A helical minibinder against an actinomycete ACT domain-containing protein

The starting design was a 69-residue minibinder that rested mainly its second and fourth helices against an ACT domain-containing protein from Actinomycetes. Nothing was measured: all structures and effects described here came from computational prediction.

Target: MSYLLRVILPDHPGSLGLVATAIGSAGGDIISVDIVDKADNHAVDDIVIDIGPGKLPDEIMSAAQSIDGVQVESIRPFDGALATHRELALIEAMSADPLGAGQLLLDDIPWLFRSGWGVLVDHEGEVLLRSKGAPDAGKVAPWAQLERARLIEPSRDPVPETWTTLDTSLMGAPAGEFFCVVAGRPGGPDFRPSEIARLAHIVGIARTIFLRFEETREK

Starting design: SREEAVLSLLREALSDADLARFILYFLRGSSEGREFYERAESGEASEEDVREFVSKNASKIFRFLQAAR

Computed backbone of the complex, before any changes:
Amino acid sequence: MSYLLRVILPDHPGSLGLVATAIGSAGGDIISVDIVDKADNHAVDDIVIDIGPGKLPDEIMSAAQSIDGVQVESIRPFDGALATHRELALIEAMSADPLGAGQLLLDDIPWLFRSGWGVLVDHEGEVLLRSKGAPDAGKVAPWAQLERARLIEPSRDPVPETWTTLDTSLMGAPAGEFFCVVAGRPGGPDFRPSEIARLAHIVGIARTIFLRFEETREK
Amino acid sequence: SREEAVLSLLREALSDADLARFILYFLRGSSEGREFYERAESGEASEEDVREFVSKNASKIFRFLQAAR
Repeated sequence: MSYLLRVILPDHPGSLGLVATAIGSAGGDIISVDIVDKADNHAVDDIVIDIGPGKLPDEIMSAAQSIDGVQVESIRPFDGALATHRELALIEAMSADPLGAGQLLLDDIPWLFRSGWGVLVDHEGEVLLRSKGAPDAGKVAPWAQLERARLIEPSRDPVPETWTTLDTSLMGAPAGEFFCVVAGRPGGPDFRPSEIARLAHIVGIARTIFLRFEETREK
Repeated sequence: SREEAVLSLLREALSDADLARFILYFLRGSSEGREFYERAESGEASEEDVREFVSKNASKIFRFLQAAR
């Protein structure tokens, strides 16, 4: 069973190594590590681990937190595939299939953002495309138009109730004036500004590819 | 030149030339878009009418473009 740990650790040499050793000694097999954020004295890392049968994620979490200065911010199930250069491969795949770019993006959102799912919605709230794992929205309520990529807060933004279960954190990015990509992360934590900026960027790339596939055929 | 007049209206209303071209494609090629195309061609559609049509029909436009492939 694979899990995603988000850890906050001191930003100095050896800190990640100590965490990795603790995880390994507790029976966690580290699949990948990604730096989410870095400040002068702290780093935030996402660590994907595989836990053998009969092991509990709490044991891994306790082991990592035993390291001085280390806090595990969250741990959640994660069904990510091993991939290097995944973002580049996605852009290449979209370029080869421009009309499918939206679906390709949505299916990669869980890996790209260490999240659970993605959807494409129109301006009036109709769900046009869904990733694997996206909740069934039923009838989608109207929602606030996004002028920029940001967190989506159910207290201010009308969203289907099924998007808010499991303490799901939400972000969205406009795909032009009439569409929005929404990413959901069941169990949190909230998306950081760097993650939101990445969503805006890749959504823009996908939209540009989609709209320009017919450039030569419009002549 | 009638087609160019409609495209000019779309470009003014949408401020996105790539989107405007795809909307023109939908307007010419779908039963849902044909009536609006004729209104736009005859000068009976404003920029506000364009934005309303695209907003109301965004999902149909998207699916039309995907089905054309």

On helix 4, the binder's Phe62 lay among the target's Leu120, Leu128, Leu129, Phe179 and Phe210, with Leu65 also against Phe210. On helix 2, binder Asp18 and Phe22 touched target Leu211. Salt bridges joined binder Asp16, Asp18, Arg51 and Arg63 to target Arg207, Arg212, Glu177 and Glu126, respectively. Each mutant carried one swap in the binder and was compared with the parent, the best design up to that point.

Q66F, on helix 4, was expected to hurt. Gln66 had only grazed target Leu99, Leu129 and Phe210. The new ring packed on Leu129, and binder Tyr25 and Leu65 reached target Phe213, so the contacts did not explain the setback.

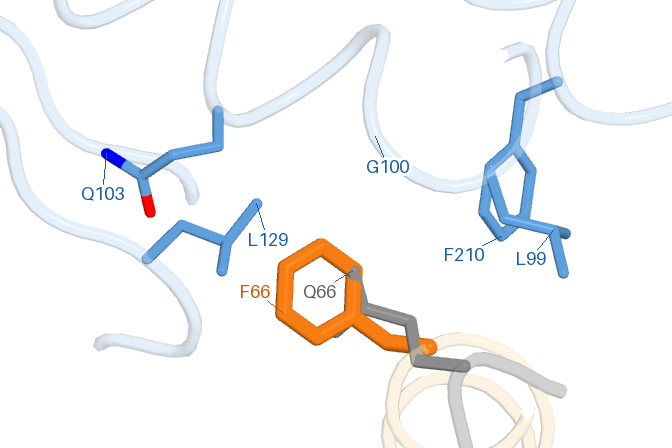
Q66F near target Leu99, Leu129 and Phe210, with the old side chain gray, the new one orange and target residues blue. Each close-up shows one of several predicted models, with close polar atoms joined by dashes; the text counts only contacts that most of the models share.

R63F, also on helix 4, was expected to hurt badly. Arg63 had paired with target Glu126, which an uncharged ring cannot do, and the mutant found no reliable placement on the target.

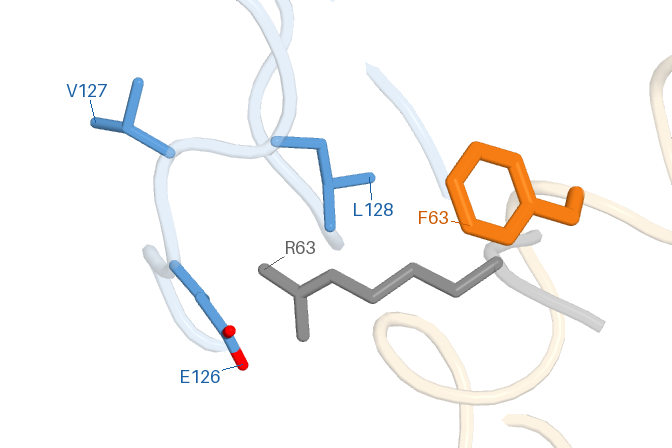
R63F overlaid on the parent's pose, beside target Glu126, Val127 and Leu128.

For D16Y, in the loop before helix 2, the expected harm was large. Tyrosine removed the negative charge facing target Arg207 and added bulk; either could explain why the complex became uncertain.

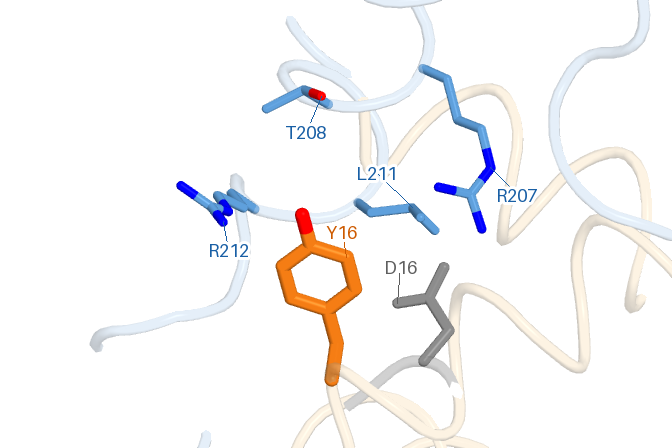
D16Y overlaid on the parent's pose, near target Arg207, Leu211 and Arg212.

Reversing a charge on helix 4 with R51E was expected to hurt severely. The salt bridge to target Glu177 would have given way to two acids facing each other, and no dependable binding mode emerged.

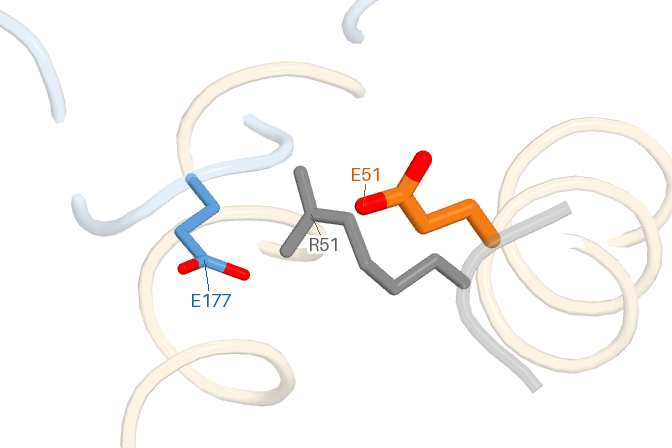
R51E overlaid on the parent's pose, with target Glu177.

D18G, on helix 2, was expected to make little difference. Asp18 had packed against target Leu211 and Arg212 and formed a salt bridge with the latter, whereas glycine merely brushed Leu211. That ion pair appeared dispensable, and the parent stayed in place.

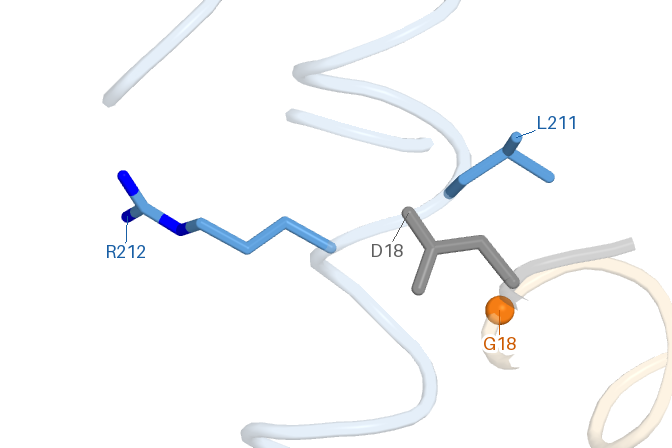
D18G beside target Leu211 and Arg212.

R51Y was expected to hurt greatly. Tyrosine could not reproduce the ion pair with target Glu177, and the binder's position was left unresolved. Since a neutral residue fared poorly as well as an acidic one, the loss of arginine probably mattered in itself.

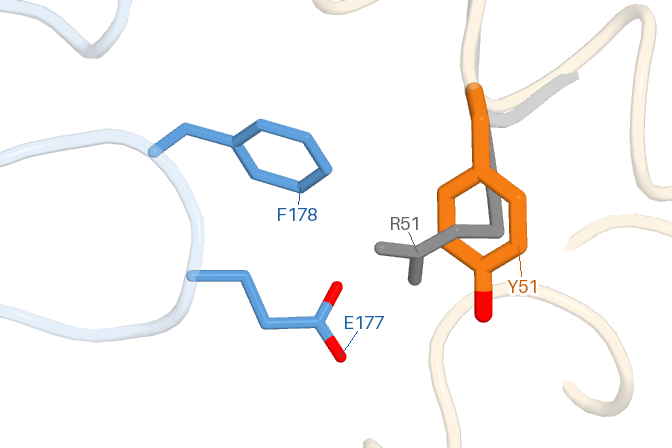
R51Y overlaid on the parent's pose, near target Glu177 and Phe178.

A large penalty was expected from F62M, which left no trustworthy model of the complex. Methionine is hydrophobic but slender and flexible, and presumably could not fill the target's pocket of leucines and phenylalanines as the flat ring had.

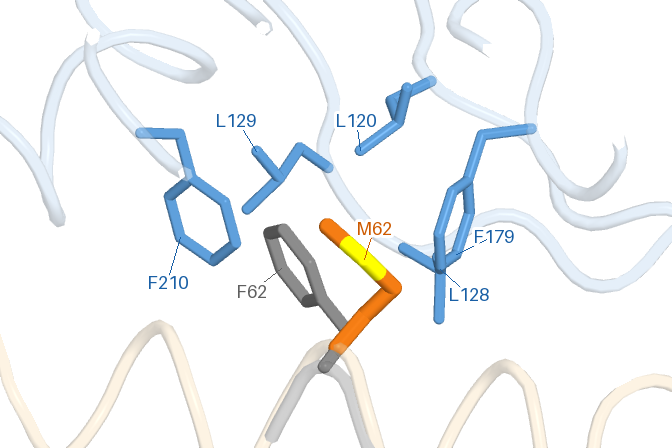
F62M overlaid on the parent's pose, among target Leu120, Leu128, Leu129, Phe179 and Phe210.

R63Y was likewise expected to hurt badly, with no convincing docked arrangement. Tyrosine can donate a hydrogen bond, but this apparently did not substitute for a positive charge beside target Glu126.

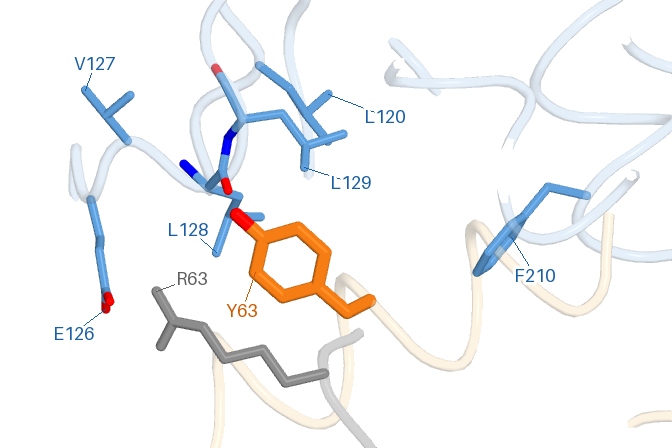
R63Y overlaid on the parent's pose, near target Glu126, Leu128 and Leu129.

With F62R, the expected damage was again severe, and the binder had no well-defined seat. The swap removed the ring and offered a charge to a nonpolar pocket, where it would be costly to bury.

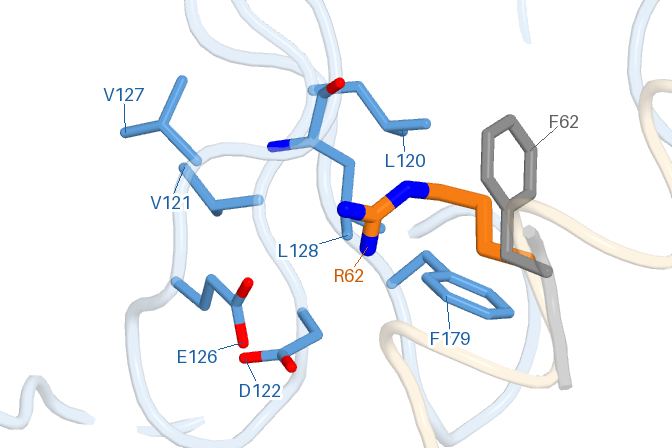
F62R overlaid on the parent's pose, near target Leu120, Asp122, Leu128 and Phe179.

A58G, on helix 4, was expected to be roughly neutral. Alanine's packing on target Phe179 faded to faint contact with Phe179 and Asp122, while binder Ser59 gained a backbone hydrogen bond with Asp122. These effects may have offset each other, and the swap was not kept.

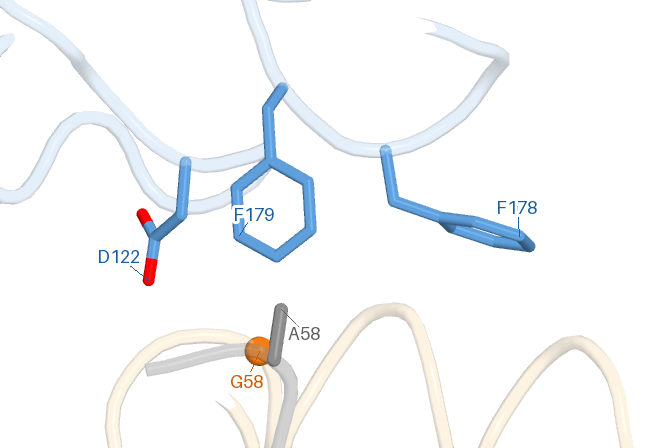
A58G near target Asp122, Phe178 and Phe179.

No real change was expected from K56R, on the same helix, and it too was set aside. Lysine had scarcely reached target Glu124 and arginine made no lasting contact, suggesting a peripheral position.

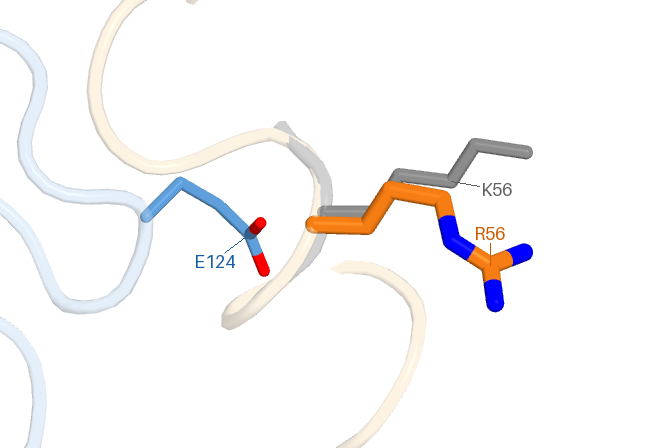
K56R with target Glu124.

V54L, also on helix 4, was expected to hurt heavily. Valine had rested on target Phe178, but the mutant could not be placed with confidence. The longer leucine may have crowded a snug contact.

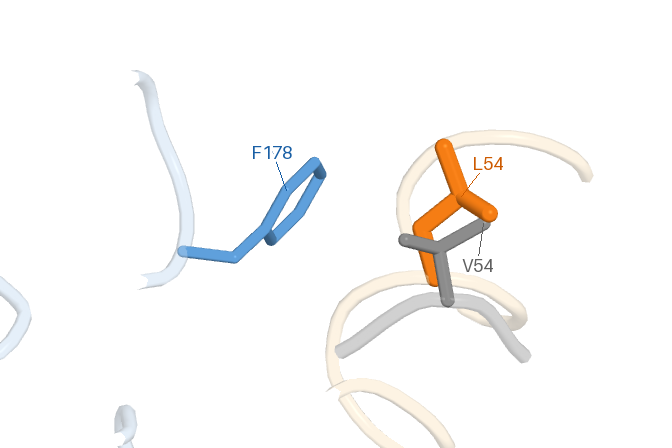
V54L overlaid on the parent's pose, with target Phe178.

L65Y, near the end of helix 4, was expected to help greatly and became the parent. Leucine had packed on target Phe210; tyrosine extended to Leu99 and Phe213, probably covering more of this hydrophobic patch. Binder Leu19 and Tyr25 also gained packing on target Leu211 and Phe213, respectively, although binder Ser59 lost its hydrogen bond to target Glu126.

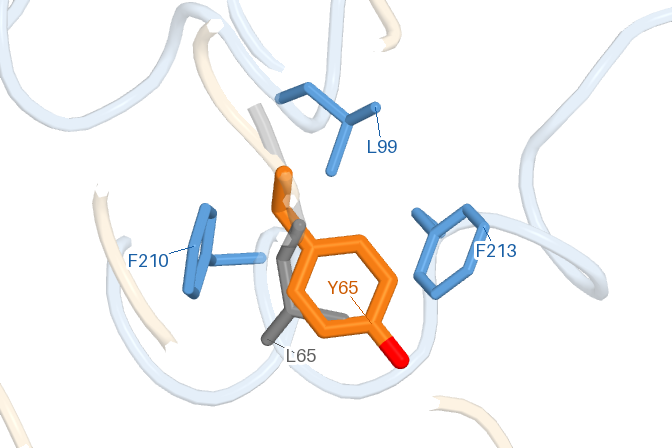
L65Y with target Leu99, Phe210 and Phe213.

F22V, on helix 2, was expected to help and was carried forward with Tyr65. In the parent, Phe22 had touched target Phe210, Leu211 and Phe213, while valine kept only Leu211. Binder Ser59 recovered its bond to target Glu126, and binder Tyr25 left Phe213. The smaller residue may have eased crowding on the patch shared with Tyr65, though the contacts did not establish this.

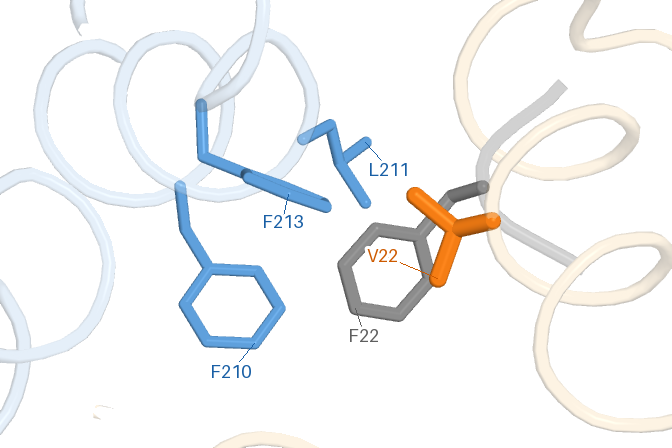
F22V with target Phe210, Leu211 and Phe213.

Removing a hydroxyl with Y65F was expected to help further, making this mutant, which retained Val22, the parent. Both rings packed on target Leu99, Phe210 and Phe213, so the wholly nonpolar one plausibly suited that surface better. Binder Tyr25 returned to Phe213, and Ser59 bonded to target Asp122 but stopped packing on Leu128. Binder Leu14 and Leu19 drew away from target Phe178.

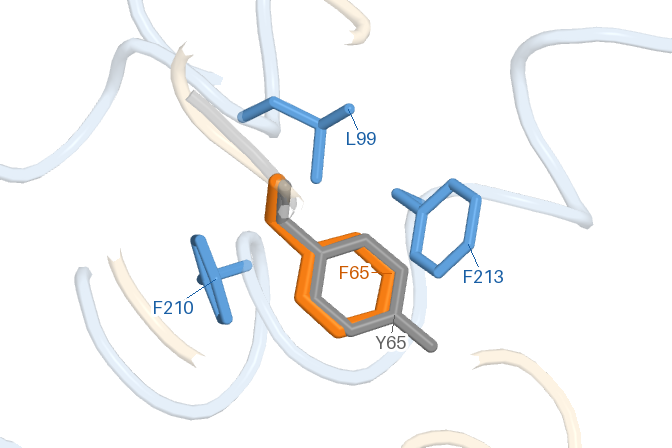
Y65F with target Leu99, Phe210 and Phe213.

F65Q was expected to hurt considerably. Glutamine kept target Phe210 but gave up Leu99 and Phe213. Binder Ser59 lost its bond to target Asp122, and Arg69 its contact with target Gly100. The return of binder Leu14 and Leu19 to target Phe178 did not compensate. The residues tried at position 65 thus pointed to a preference for a broad, nonpolar ring.

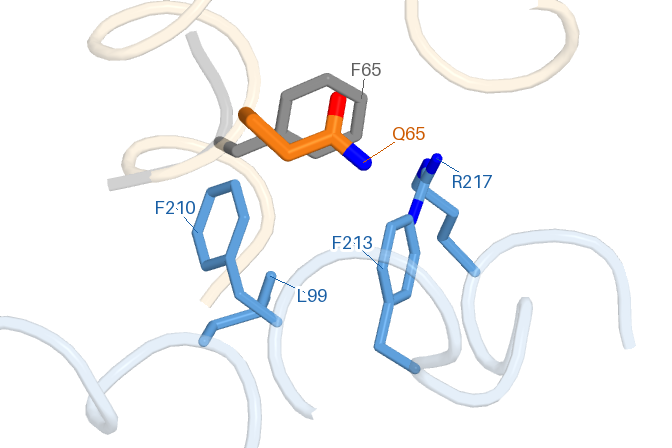
F65Q with target Leu99, Phe210, Phe213 and Arg217.

At the binder's C-terminus, R69L was expected to hurt a great deal. In the parent, arginine had formed a salt bridge with target Asp97 and lain along Leu99 and Gly100. Leucine packed on Leu99 and Phe213 instead, and binder Ser55 lost its backbone hydrogen bond with target His123. The added hydrophobic contact seemed a poor trade for the polar ones.

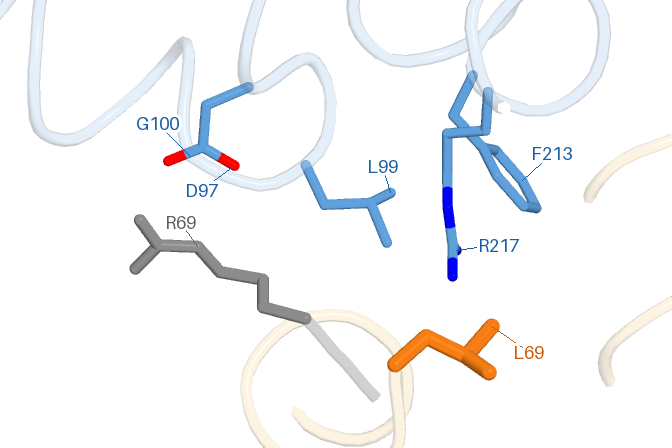
R69L near target Asp97, Leu99, Gly100 and Phe213.

R63K was expected to leave matters about unchanged, and the parent was retained. Lysine preserved the salt bridge to target Glu126. Set against the aromatic swaps here, which were made in the starting design, this suggested that a flexible, positive side chain was what counted.

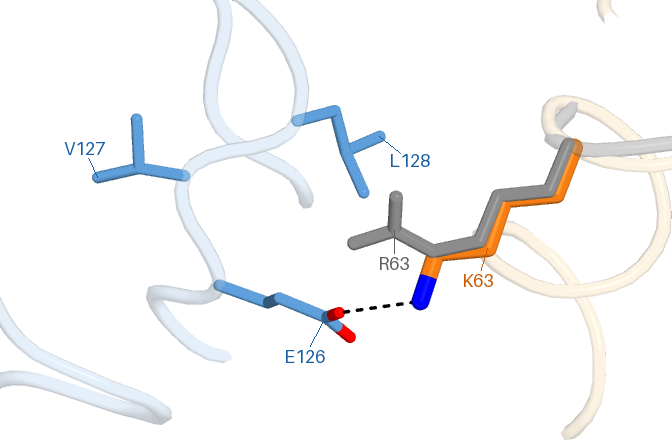
R63K beside target Glu126, Val127 and Leu128.

The best design overall differed from the start by F22V and L65F, the latter reached through tyrosine. It was expected to be a large improvement, and its interface was predicted with confidence.

Final design: SREEAVLSLLREALSDADLARVILYFLRGSSEGREFYERAESGEASEEDVREFVSKNASKIFRFFQAAR

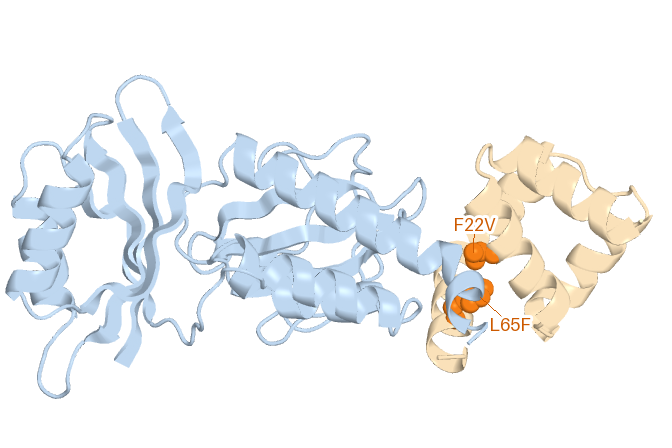
The final complex, with the target pale blue, the binder pale orange and side chains differing from the start as orange spheres.

The predictions favored a binder that presented two phenylalanines from helix 4: Phe62 in the target pocket of Leu120, Leu128, Leu129, Phe179 and Phe210, and Phe65 across target Leu99, Phe210 and Phe213. Compact hydrophobic residues suited the flanks, with binder Val54 on target Phe178 and, at least alongside a ring at 65, Val22 on target Leu211. Around this core, they favored binder Asp16 facing target Arg207, arginine or lysine at 63 facing Glu126, and Arg69 facing Asp97. Arg51 was also worth keeping, although its bridge to target Glu177 was not among the final contacts. Binder positions 18, 56 and 58 tolerated the swaps tried. The changes to avoid were replacing those favored charges with uncharged or opposite ones, putting methionine or arginine at 62 or glutamine at 65, and adding bulk at 54 or 66.